# Shaping a minibinder against a YdhG-like domain

A tryptophan in a loop was the landmark of the binding site on the target, a bacterial YdhG-like domain-containing protein. Around it lay strands and loops rich in lysine and arginine.

Target sequence: MTRKPLPTVDDYLATLDHPLKAVVVELRTLLLAVDPAIGEEVKWNAPSFFTGEHFATMQLRNPKLVQLILHLGARKQVLPKSAIPDPAGLLKWLGEDRAVVGFEGLADLRAKAPALQEIVRHWIAHVGVAPG

Starting binder, 93 residues: MELSNEEIKKLLKEIIKKLEKFIKGEDKSLKVFDTIRYTLAEILKTEGLDDEVRDYLDDVMNYVLTSDYEDIDAKEVYEDLMKAYKKVEKLLQ

Backbone model:
């Protein structure tokens, strides 16, 4: 066999060695709870979330931080910041097509959770519409 | 969609050359990392992609997609792309 199956997110989490694993697990749950249309898989060696195209991927390189990157997948597109209300200022924008939010622990995640879920709701509404 | 190993080799060579120019200071544009992201997205769609090549490219994609481009260690990206390229070369023997 020349190809092995990719792990499920459950398989990935079962073997994850990250000091903030509890944050990763709860973040996954929070994202899936936003909309039943949100799917999950391991993509680019990390938990990643999609509604058709992928729109959110975790970055776990730093043992002191869990980061979530909101993005447009492989699309050569931009997302106007005005389309995503962020009154709490959770997002750090990386150019015009990506935004990042970090979580330093469970208390931090839980404090940010309501605002994050609203951001994700708006994000997937925009990403779910084919541009042009 | 399925790119051949010849097509994958060509695409990797192209982004490696652009990254070499960036590392040498011959092209200072951070847009090289956009090019890498979009090129890797095309390669990673390949159904029959070799597992080792996929593993290297998945790591590069995660790193570049999730980073501020100003913070990227371009030599680390180069080394991983070269490993994928060399594996593809072996597959074409």

Every structure and binding outcome here was computed rather than measured. Target residues are labelled as such, and all others belong to the binder. At the start, the binder's helix 3 crossed target W44 and the nearby strands, while helix 2 faced target A74, K76 and D97. Each mutant was made from the working design, the best one so far.

## The two contact helices

Once A41I+E47D+R54E+D68P was introduced, the binder was predicted to be neither tighter nor weaker. E54 turned a like-charge pairing with target R3 into a salt bridge, but D47 lost a backbone hydrogen bond to that arginine, perhaps offsetting it. I41 and P68 still lay against target A74 and L94, respectively. The starting design stayed.

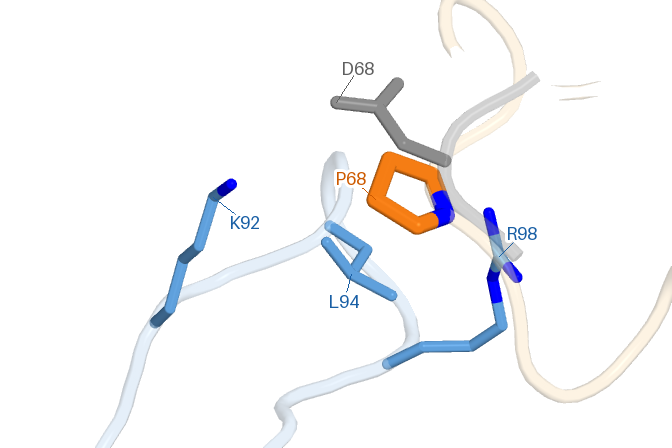
D68P is shown near target K92, L94 and R98, with the old side chain gray, the new one orange and target residues blue. In every panel, a dashed line is a polar contact in that particular model; the discussion ignores those that don't recur across predictions.

The L44W+V64Q mutant, set against the working design, bound more weakly in the model and was dropped. On helix 2, leucine had grazed target W44, whereas tryptophan leaned on target K43. Q64 kept its backbone hydrogen bond to target R98, but contacts with target R3 and L94 disappeared, suggesting a disturbed fit.

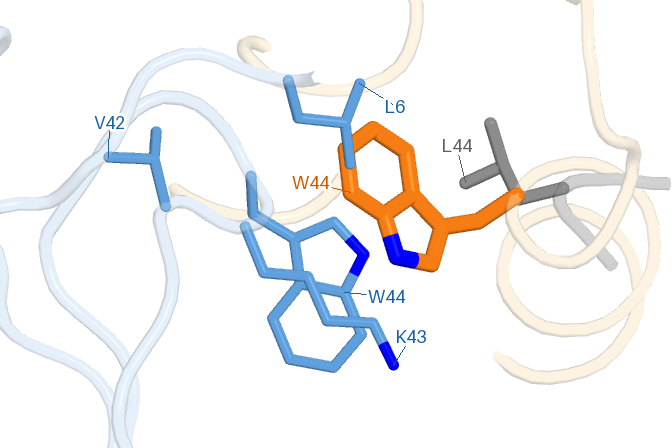
L44W is shown with target L6, V42, K43 and W44.

## The end of helix 3

In predicted binding, Y63I made the binder far superior to the working design, and it was carried forward. Tyrosine had rested against target R61, which isoleucine only brushed. The smaller side chain may have let the helix settle, since T66 now reached target T57 and D68 formed a salt bridge with target K92.

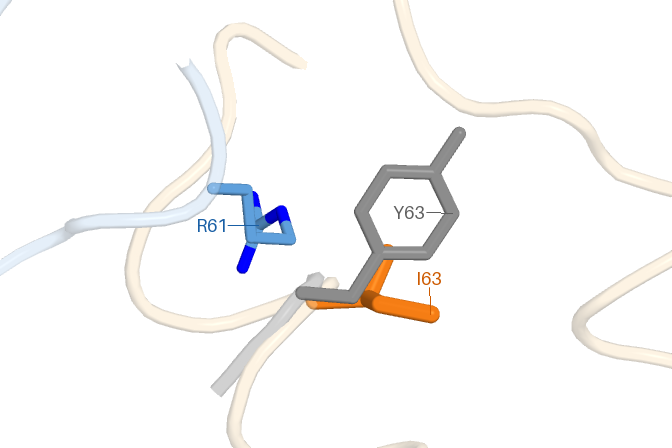
Y63I is shown beside target R61.

Against the working design, T66S likely lost on computed binding and was not kept. Serine still touched target Q59 and I69 and hydrogen-bonded to the former, but the contact with target T57 vanished, as did the bridge from D68 to target K92. Threonine's methyl group probably helped seat the helix on the strands.

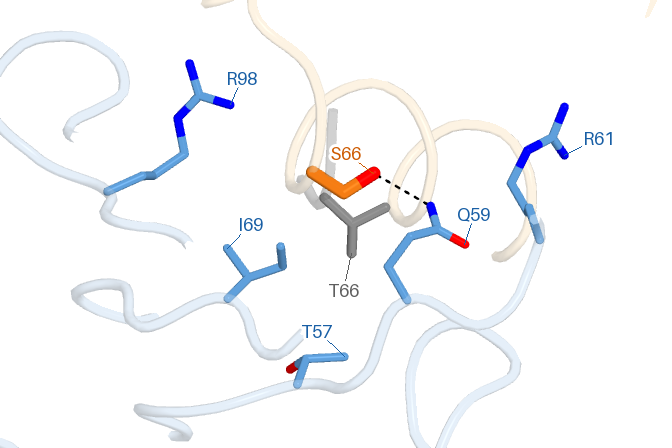
T66S is shown with target T57, Q59 and I69.

## Helix 2 and the middle of helix 3

With Y38H+R54Q, predicted affinity hardly moved, and the working design stood. Histidine preserved tyrosine's contact with target K76 but not its hydrogen bond to target D97, while Q54 removed a positive charge near target R3. T66 also left target T57, so that contact alone seemed not to be decisive.

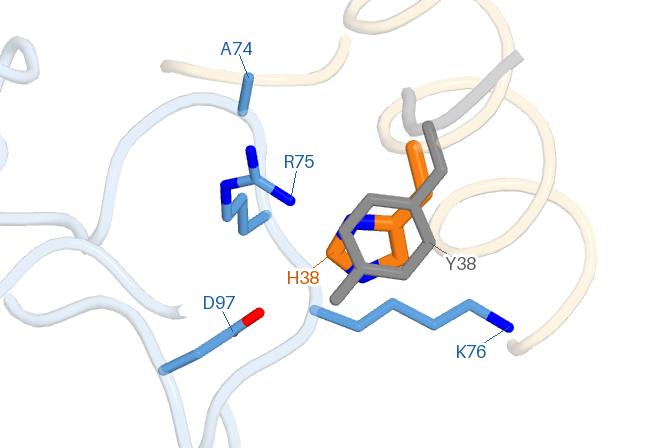
Y38H is shown with target A74, R75, K76 and D97.

Compared with the working design, R37S+D55N bound far more weakly in the model and was discarded. Salt bridges from R37 to target D97 and from D55 to target K4 both disappeared, neither replacement found a lasting partner, and the binder shifted. The two effects could not be separated.

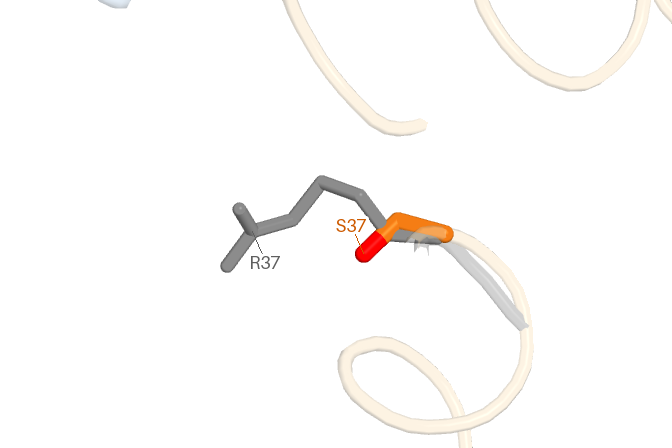
R37S is shown with the old binder laid onto the new pose and no target residue close enough to draw.

D27N+Y38A+L44E+N62Y made the binder superior in expected binding and became the working design. N62 had hydrogen-bonded to target W44 and R61. The larger Y62 spread across target W44, A46, Q59 and R61, with hydrogen bonds to target Q59 and the backbone of target L60. E44 gained a hydrogen bond to target W44, which leucine's side chain could not offer. A38 gave up target K76 and D97, and D34 paired with the lysine instead. N27 remained out of contact.

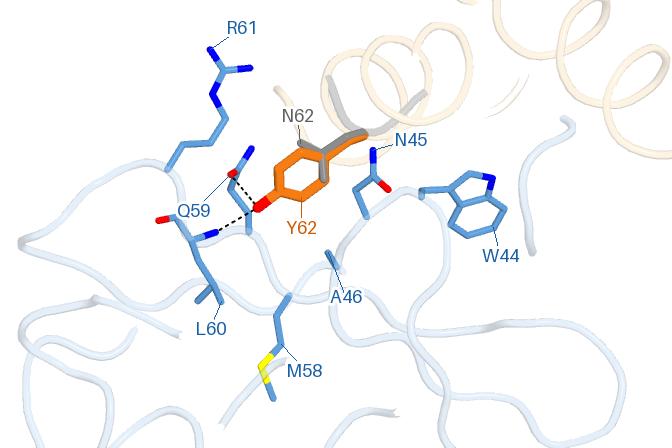
N62Y is shown with target W44, A46, Q59, L60 and R61.

Against this working design, D55N+D58G likely won on predicted binding and was adopted. N55 exchanged a salt bridge with target K4 for hydrogen bonds to target N45. Glycine removed the side chain that had pressed on target W44. Although glycine usually destabilizes helices, room beside the tryptophan may have outweighed that cost.

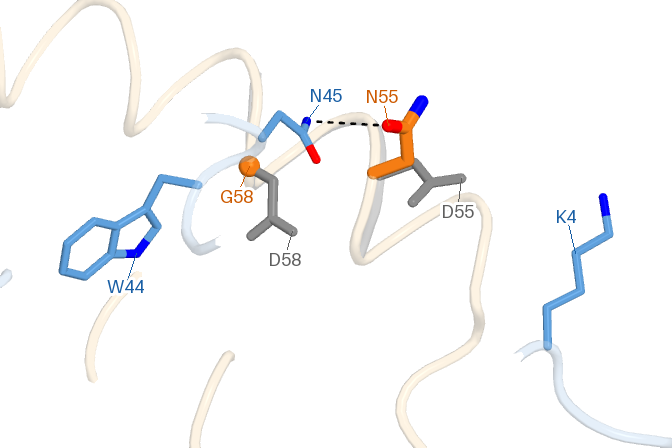
D55N+D58G is shown with target K4, W44 and N45.

## The loop after helix 3

Once V64Y+D68F was introduced, the binder became far weaker in the prediction, and the pair was rejected. Y64 retained the backbone bond to target R98. F68 still met target L94 but could not replace aspartate's salt bridge with target K92, a plausible source of the loss. T66 also lost its hydrogen bond to target Q59.

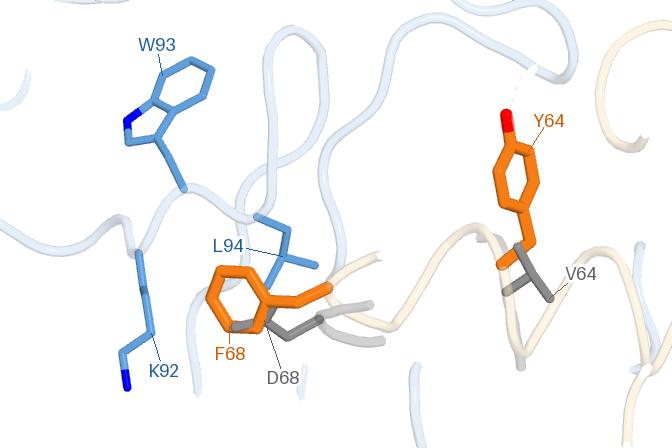
V64Y+D68F is shown with target K92, W93 and L94.

## Around the target's tryptophan and strands

Measured against the working design only in the model, E2D+E44L bound more weakly and was set aside. Position 2 had no lasting target contact in either form. Restoring leucine at position 44 removed the hydrogen bond to target W44, suggesting that this tryptophan favored a polar partner there.

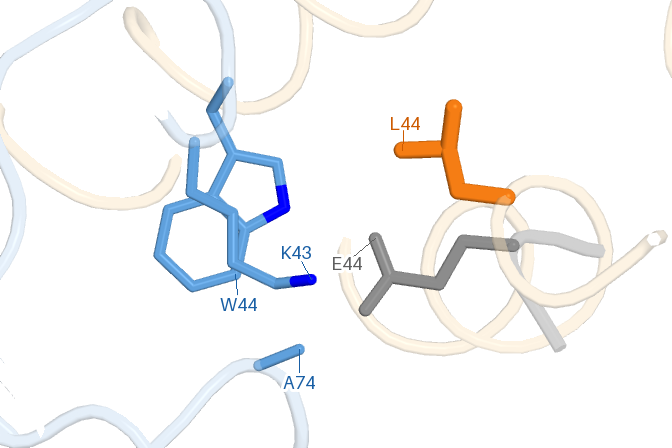
E44L is shown with target K43, W44 and A74.

In computed binding, R37Y+G58L made the binder far inferior and was not retained. The mutant could not be placed reliably, so no new contacts explain the result. Tyrosine could not have reproduced arginine's salt bridge to target D97, and leucine may have crowded target W44.

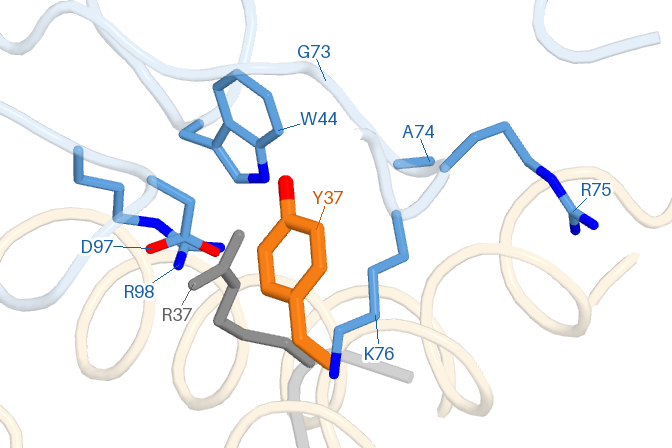
R37Y is shown with target G73, A74, K76, D97 and R98.

Against the working design, L49E+T66Q likely lost on predicted binding and was dropped. Loop position 49 stayed off the interface. Q66 added hydrogen bonds to the backbone of target T57 and M58, yet I63 left target R61 and D68 left target K92 and L94. The longer side chain apparently gained its bonds at its neighbors' expense.

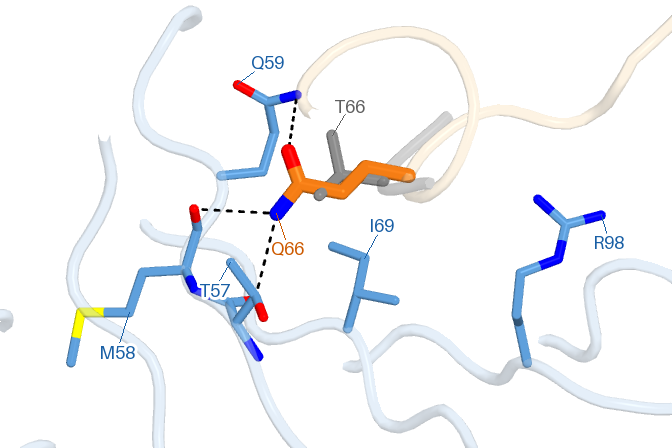
T66Q is shown with target T57, M58, Q59 and I69.

With L65Q alone, the binder became far weaker in the model, so leucine stayed. It had nestled against target W44 and H71. Glutamine lost the histidine contact while bonding to the backbone of target G73, and R37 withdrew from target A74 and K76. A new hydrogen bond seemed a poor exchange for nonpolar packing against two rings.

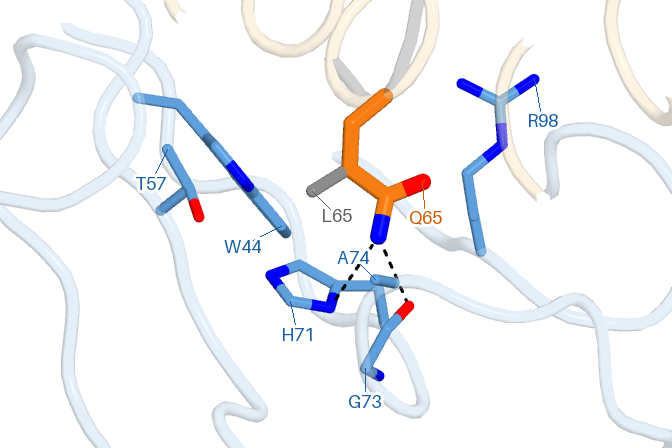
L65Q is shown with target W44, H71, G73 and R98.

## The rim and center of the interface

The A38G mutant and the working design were predicted to bind about equally, and alanine was retained. It had only skimmed target R75, whereas glycine made a backbone hydrogen bond to it. Side-chain identity appeared to matter little here.

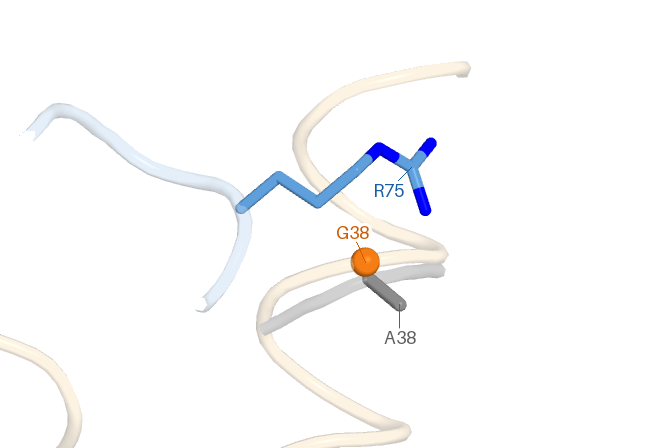
A38G is shown beside target R75.

In expected binding, G58S+M61Q made the binder inferior to the working design, which stood. Serine put a side chain back against target W44, while Q61 kept methionine's contact with that tryptophan but lost target A74. Either crowding or added polarity could have been responsible.

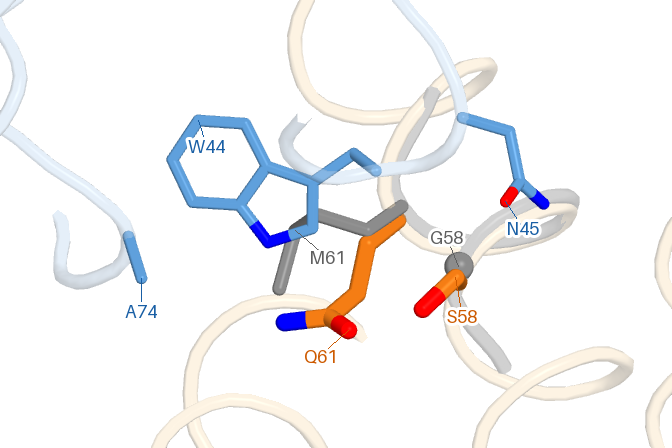
G58S+M61Q is shown with target W44, N45 and A74.

Against the working design, R37Q+L65Y lost heavily on predicted binding and was discarded. Y65 kept leucine's partners and added a bond to the backbone of target G73. Q37, however, surrendered arginine's contacts with target G73, A74, K76 and D97, and helix 2 lost its salt bridges to target R75 and K76. This pointed toward R37Q, although tyrosine's bulk may have contributed.

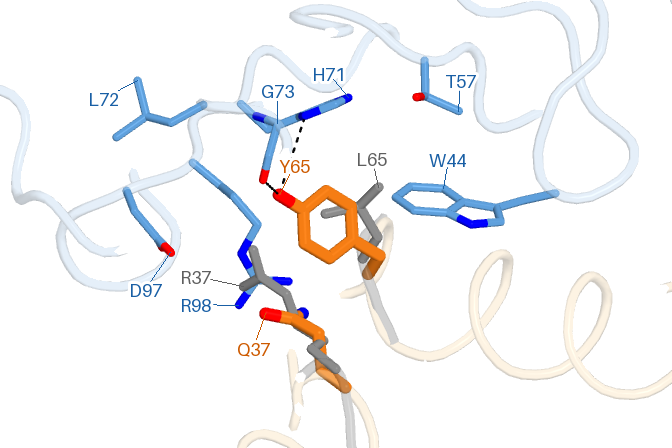
R37Q+L65Y is shown with target W44, H71, G73, D97 and R98.

Once Y62N was introduced, the binder became weaker in the prediction, so tyrosine remained. Asparagine hydrogen-bonded to target W44 and Q59 but gave up the contacts with target A46, L60 and R61. This reversion isolated a contribution from Y62, probably through its broad ring.

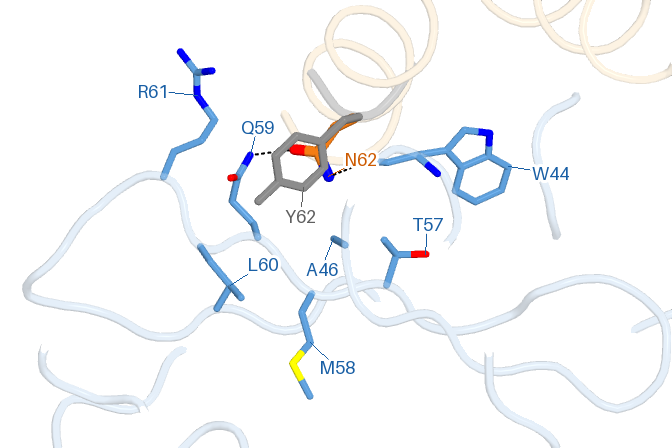
Y62N is shown with target W44, A46, Q59, L60 and R61.

## The whole interface

The best design carried D27N+Y38A+L44E+D55N+D58G+N62Y+Y63I and was predicted to bind far better than the start.

Final sequence: MELSNEEIKKLLKEIIKKLEKFIKGENKSLKVFDTIRATLAEIEKTEGLDDEVRNYLGDVMYIVLTSDYEDIDAKEVYEDLMKAYKKVEKLLQ

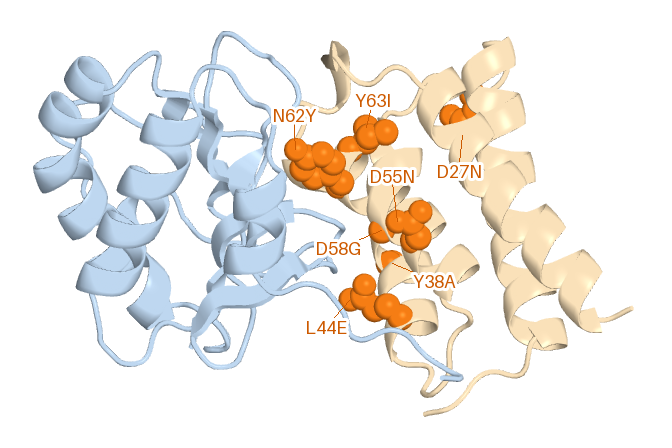
The final complex is shown with the target pale blue, the binder pale orange and side chains that differ from the start as orange spheres.

On helix 3, the predictions favored nonpolar L65 against target W44 and H71, aromatic Y62 across the strands, and compact, branched I63 and T66. Single substitutions supported all four. Combined substitutions suggested, less firmly, nonpolar M61, minimal G58 and hydrogen-bonding E44 around target W44, with N55 beside target N45. They also supported two charged anchors, R37 for target D97 and D68 for target K92.

Positions 38 and 54 appeared tolerant. The predictions disfavored removing either anchor, placing glutamine in the nonpolar patch beside target W44, and shortening or lengthening T66, even where the replacement made new hydrogen bonds.